Client: How does a nanobody grip a largely helical surface where greasy side chains lie among charged ones? My target is a PIN domain-containing protein from Cyanophyceae.

Target sequence: MKAIFADTFYWIALINSRDTWHLRAIEVSQELSNSPLIISDGIIDELFAYSSKRGDLMRLKVSELYKIFLKDPNIQIIFYTPEIRQKGIDLYEQRPDKGYSLVDCISMVIMKEIGISEVLTNDKHFAQEGFTILFPE

Starting nanobody: QVQLVESGGALVQPGGSLRLSCAASGFTSFIFLERWYRQAPGKEREWVAGMMMNGTFKSYEDSVKGRFTISRDDARNTVYLQMNSLKPEDTAVYYCNVIEDGDYWGQGTQVTVSS

Co-folded model of the target and the binder:
């Protein structure tokens, strides 16, 4: 099974039933079945930031999701090292005319270093860098 | 309206097996988190097993790992807990819990393990 990077967009679409992409994310998840998922501590931080002011239920969902990230062998967490962070910053600087966030840049670096090309996102920034986004429309 | 109805609780001898069911209605085709809890007399309710994203991710409390299996039947919108190698300390009321657009609980089903 080829590994797939799971961007913050994907997890938000799943946990928030009012998200425009909720039903599509469910459909995509059923198609993934056994594919290993890769996330970073940057994605985890974004999820906790997202939920922090969205009520007790959303905060509970993100906390429970994090426990699954730690326990499920099909989900691998890549922790930032100084080297990976610097490579992300380098990409950020090399694209001054793009609106890439640092988290996106580091995600792209991780993907290139571990050799994965598919990402669970609708963010066209990943497509601009040659990755296959799994929520194109 | 969301409803959860547990069934399958019974009196069983140690070493026996039992399958609990939790029929869910009022949900769409996707459920974020489905869990089983249990409460023994005089004790607080404790988590037993959980299943996320319609069964994509599963986890278990240490004392039941290898003996209990959580699963779902999408066609029947039903969550199961298969309990094998039952012990007297598994005696409790078992509750189904669902988290989706709210935090929902069933009324429970009694499991008694005694010789």

Consultant: It has to cover the hydrophobic groups while leaving the charges water or a partner. The structures here are modeled, so every effect on binding is a prediction. Numbering runs sequentially along each chain, with no antibody scheme. Each variant mutates the template, the best nanobody so far.

Client: Would the F30L, D101G variant bind less well than the starting template?

Consultant: Yes, less well, by prediction. In the template, CDR1's Phe30 rests against the target's His22 and Ile26, while CDR3's Asp101 only grazes target Leu57. The variant has no dependable modeled position. A smaller hydrophobe may cover less surface and glycine may slacken the loop, but their effects can't be separated here.

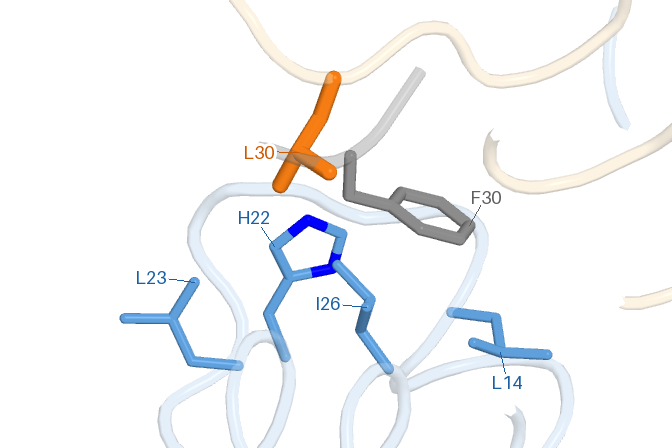
F30L near target His22 and Ile26, with the old side chain gray, the new one orange and target residues blue. The close-ups each come from a single predicted structure, whose polar contacts are dashed; the discussion ignores those that don't recur across predictions.

Client: Tell me what E100G does to the interaction.

Consultant: Nothing notable; the predicted interaction holds, and the template stays. Glu100 in CDR3 just brushes the target's Leu57 and Lys61, whereas glycine hydrogen-bonds to that lysine through its backbone. The acidic side chain seems dispensable.

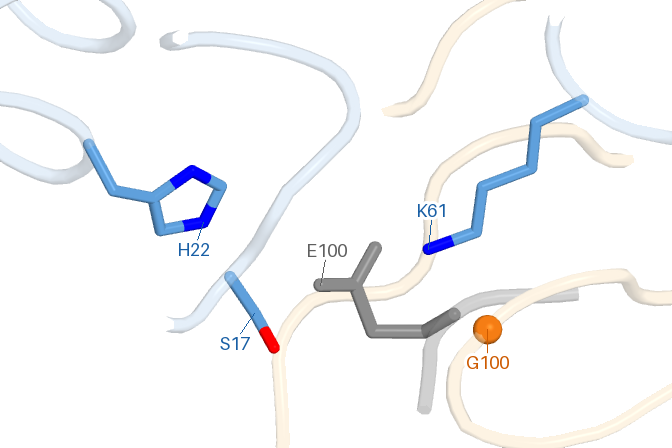
E100G with target Ser17, His22 and Lys61.

Client: Would S59F with I99H outcompete the template?

Consultant: No, it would be expected to lose. Ser59 in CDR2 hardly meets target Lys71, and Ile99 in CDR3 lies against target Leu60. The variant can't be placed reliably. Polar histidine may suit that leucine poorly, or phenylalanine may crowd a spot that held only serine.

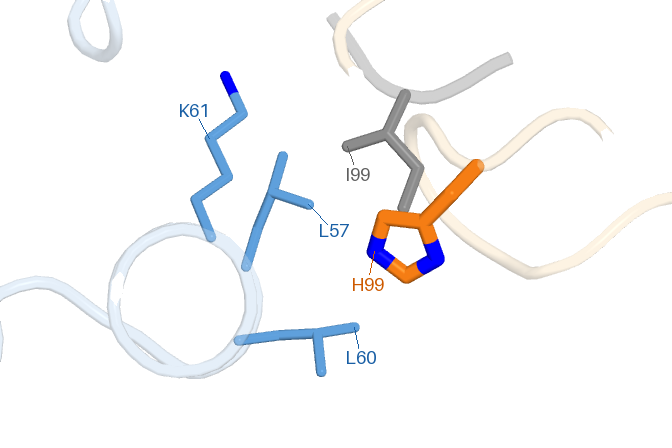
I99H with target Leu57, Leu60 and Lys61.

Client: Does I99L alone weaken or strengthen binding?

Consultant: It strengthens predicted binding, and this becomes the template. Isoleucine packs against target Leu60; leucine keeps that contact and also reaches the target's Lys61 and Glu64. The two are isomers, so shape is the likely cause. Leucine branches farther from the backbone, which may let it lie along the carbon stems of those charged residues.

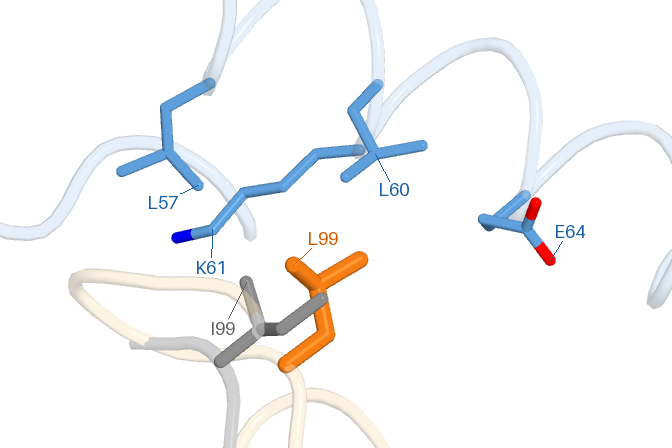
I99L with target Leu57, Leu60, Lys61 and Glu64.

Client: Would E100D with D101W bind less well than this template?

Consultant: Yes, the prediction is weaker binding. The template's Glu100 now makes a backbone hydrogen bond to target Lys61, and Asp101 still skims target Leu57. No trustworthy arrangement emerges for the variant. Aspartate has the same backbone groups as glutamate, so the old contacts offer no clear explanation.

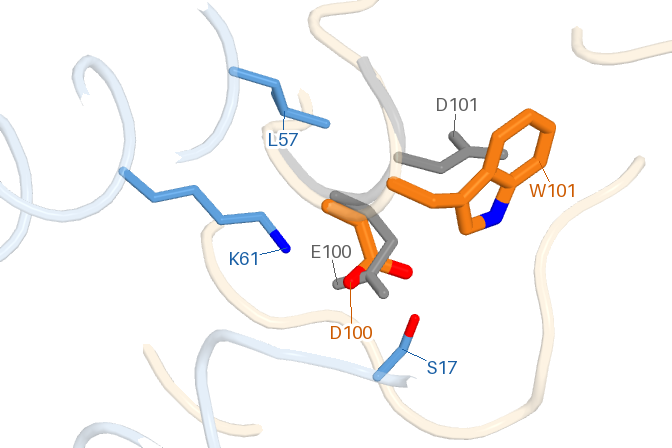
E100D and D101W with target Ser17, Leu57 and Lys61.

Client: What do F32V, F57L and E100D together do to the interaction?

Consultant: They loosen it in the model. Phe32 in CDR1 sits against the target's Ile15, Lys61 and Leu65, and Phe57 in CDR2 against its Leu37, Asp72 and Ile75. Glu100 supplies the backbone bond. The variant's placement is uncertain, but shrinking both rings could leave hydrophobic surface uncovered. No single mutation can be blamed.

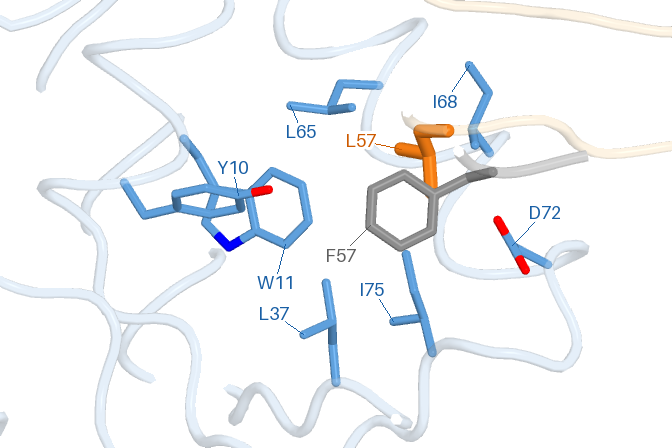
F57L with target residues including Trp11, Leu37, Asp72 and Ile75.

Client: Would D101V on its own outcompete the template?

Consultant: No, it is predicted to lose. Asp101 makes only glancing contact with target Leu57, so valine might seem a natural partner, yet the variant finds no convincing fit. The contacts don't explain this. With the glycine and tryptophan variants also losing, aspartate may be helping to shape CDR3.

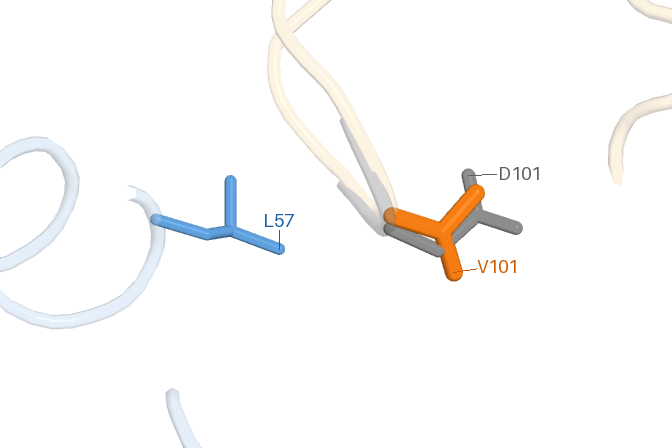
D101V beside target Leu57.

Client: Do T56E, F57P and L99F weaken or strengthen binding?

Consultant: They weaken predicted binding greatly. CDR2's Thr56 leans on target Ser29, Phe57 covers the patch around target Leu37 and Ile75, and Leu99 fits against the target's Leu60, Lys61 and Glu64. The new geometry is unresolved. Glutamate adds charge, proline removes an aromatic ring and constrains the backbone, and phenylalanine adds bulk; any of these could hurt.

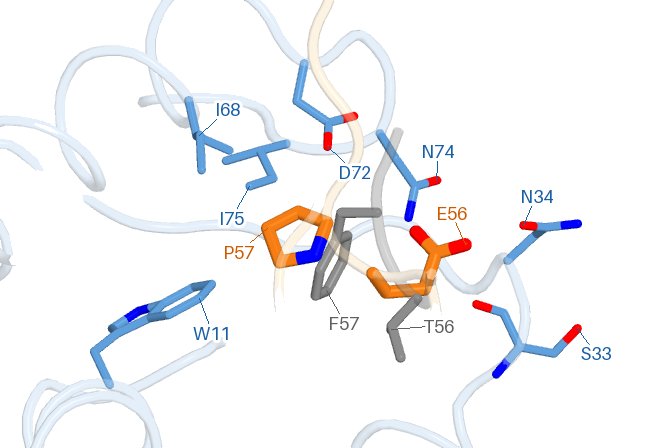
F57P and T56E with target residues including Trp11, Ser33, Asp72 and Ile75.

Client: Would F32Y with L99W bind less well than the template?

Consultant: Yes, far less well, the model suggests. The template's Phe32 and Leu99 both touch target Lys61, amid its hydrophobic neighbors. The variant has no reliable docked structure. Tyrosine may push a hydroxyl toward target Ile15 and Leu65, and tryptophan may be too large for leucine's place.

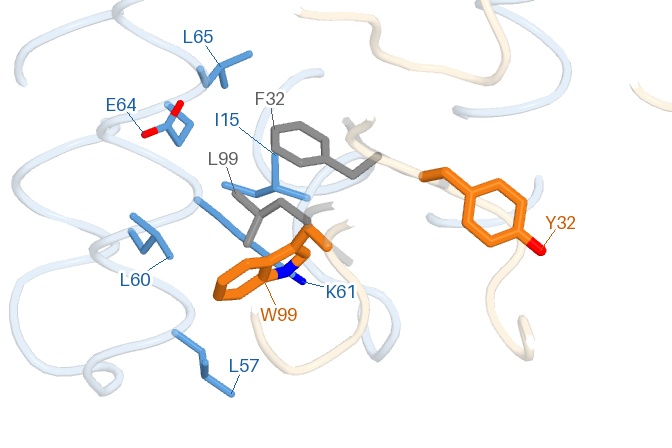
L99W and F32Y with target residues including Ile15, Leu60, Lys61 and Leu65.

Client: Tell me what M53L does to the interaction.

Consultant: It tightens the modeled interaction, so Leu53 joins the template. Both side chains at this CDR2 position pack against target Leu14, so the contacts alone don't account for the gain. A branched, less flexible hydrophobe may give up less freedom on binding than methionine does.

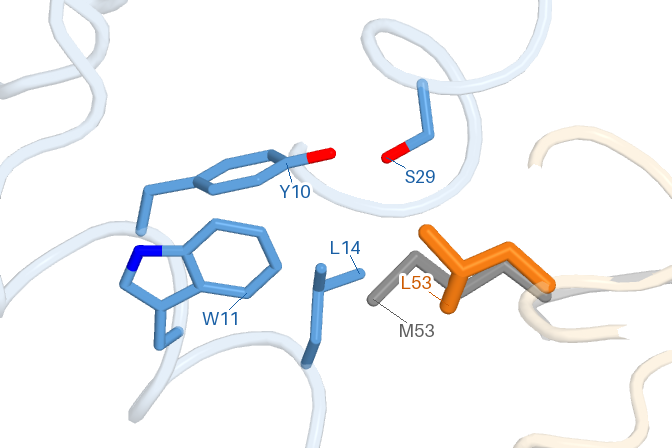
M53L with target Tyr10, Trp11, Leu14 and Ser29.

Client: Would the reversion L99I outcompete this template?

Consultant: No, it would be expected to lose. Isoleucine keeps target Leu60 but gives up Lys61 and Glu64. Elsewhere, the nanobody's Leu33 stops packing on target Ile68, and its Arg35 on target Glu64. The branch point at position 99 seems to affect how other residues settle too.

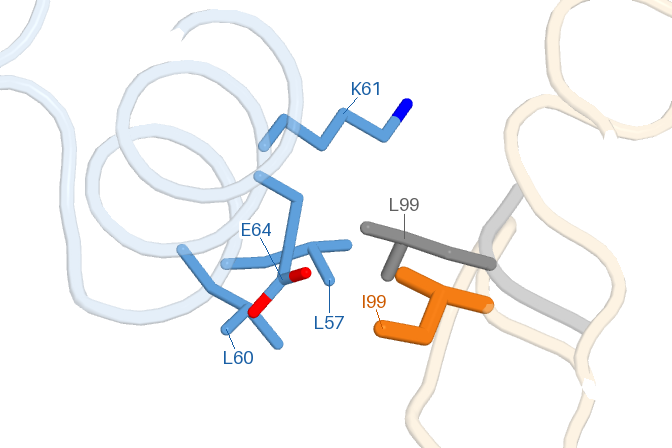
L99I with target Leu57, Leu60, Lys61 and Glu64.

Client: Does L99M weaken or strengthen binding?

Consultant: It weakens predicted binding sharply. Methionine still reaches the target's Leu60 and Lys61 but misses Glu64. That alone hardly explains so large a drop, since isoleucine touches less and suffers less. Being hydrophobic and similar in size is apparently not enough here.

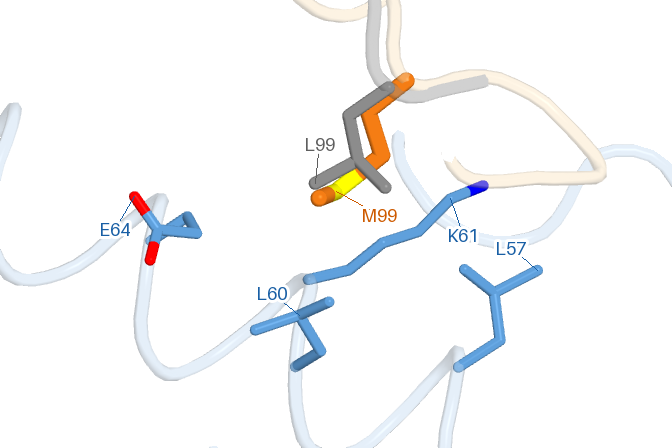
L99M with target Leu57, Leu60, Lys61 and Glu64.

Client: Would F32I with L33F bind less well than the template?

Consultant: No, it is predicted to bind better, and both mutations are kept. In the template, Phe32 covers the target's Ile15, Lys61 and Leu65, while Leu33 touches its Ile68. Now Phe33 takes over that first patch and adds target Glu64, and Ile32 turns to target His22 and Ile26.

Other contacts shift as well: the nanobody's Trp47 gains target Lys67, its Phe57 gains target Trp11, and its Met52 trades target Ile68 for Leu14. The patch retains an aromatic ring, which may be why losing Phe32 is tolerated here, though neither mutation is seen alone.

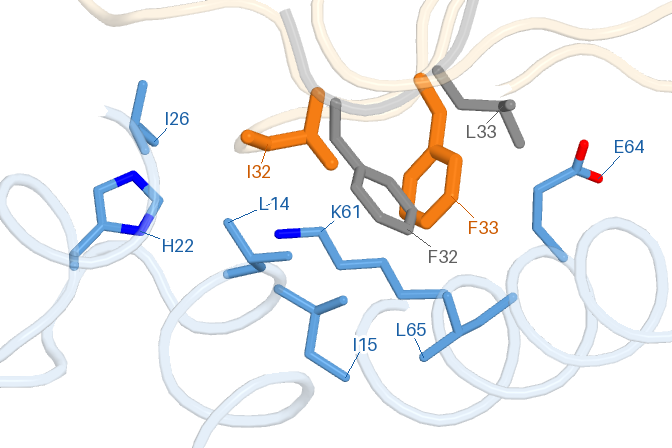
L33F and F32I with target residues including Ile15, His22, Ile26, Lys61 and Leu65.

Client: What do L53I and N54A do to the interaction?

Consultant: They tighten it, by prediction, and the pair enters the template. Leu53 packs on target Leu14; isoleucine keeps that and adds the target's Ile26, Ser29 and Gln30. Neither asparagine nor alanine at position 54 makes a lasting target contact. The wider packing is a plausible cause, but alanine could contribute through loop shape.

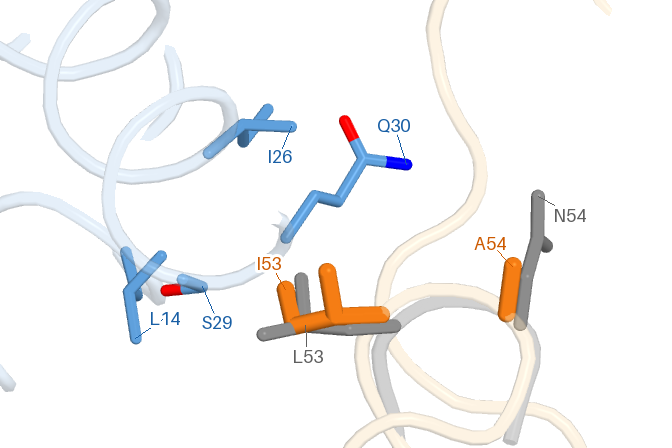
L53I and N54A with target Leu14, Ile26, Ser29 and Gln30.

Client: Would S29H, R35L and K58T together outcompete the template?

Consultant: Yes, plausibly they would in the model, and all are kept. The nanobody's position 29 stays clear of the target, and position 58 keeps its backbone hydrogen bond to target Asp72. Arg35 in CDR1 forms a salt bridge with target Glu64 but sits near the like charge of target Lys67. Leucine drops both interactions while still packing on Glu64.

Framework Tyr37 now hydrogen-bonds to both of those target residues. Leu99 picks up target Glu64 but loses Leu57, and Ile53 loses target Ile26. Relieving the repulsion and admitting tyrosine may outweigh the salt bridge, although the credit can't be divided among the mutations.

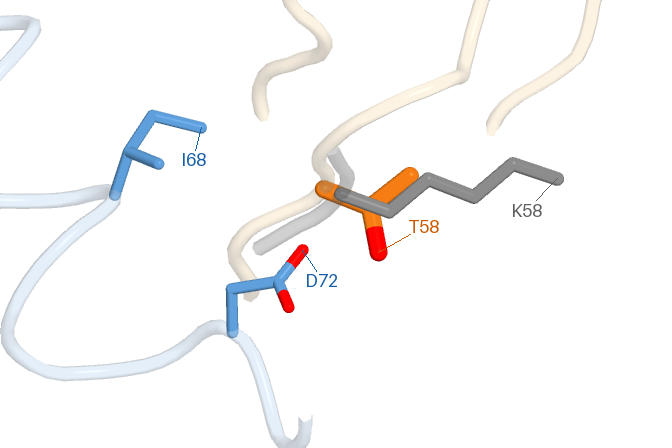
K58T with target Ile68 and Asp72.

Client: Which design is best overall?

Consultant: That latest template, predicted to bind far better than the start, with a confidently modeled interface. It carries S29H, F32I, L33F, R35L, M53I, N54A, K58T and I99L.

Final nanobody: QVQLVESGGALVQPGGSLRLSCAASGFTHFIIFELWYRQAPGKEREWVAGMMIAGTFTSYEDSVKGRFTISRDDARNTVYLQMNSLKPEDTAVYYCNVLEDGDYWGQGTQVTVSS

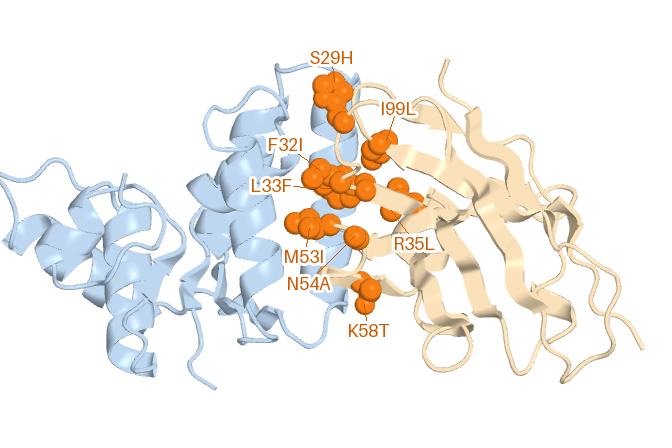
The final complex, with the target pale blue, the nanobody pale orange and side chains that differ from the start as orange spheres.

Client: So what does this target want from a binder?

Consultant: The predictions favor closely fitted hydrophobes on all the CDRs. The clearest preference is leucine at 99, against the target's Leu60, Lys61 and Glu64. A branched hydrophobe at 53 suits target Leu14. The favored arrangement also has Phe33 over target Ile15 and Leu65, Phe30 and Ile32 by target Ile26, and Phe57 across the target's Trp11, Leu37, Ile68 and Ile75.

For the target's charges, it uses Tyr37 to bond with Glu64 and Lys67, framework Asp62 to form a salt bridge with Lys71, and backbone at 58 and 100 to bond with Asp72 and Lys61.

The predictions argue against isoleucine or methionine at 99 and against replacing Asp101, despite its slight contact. More tentatively, since those mutations come in groups, avoid rings at 99, smaller residues at 30 or 57, and a positive charge at 35 beside target Lys67.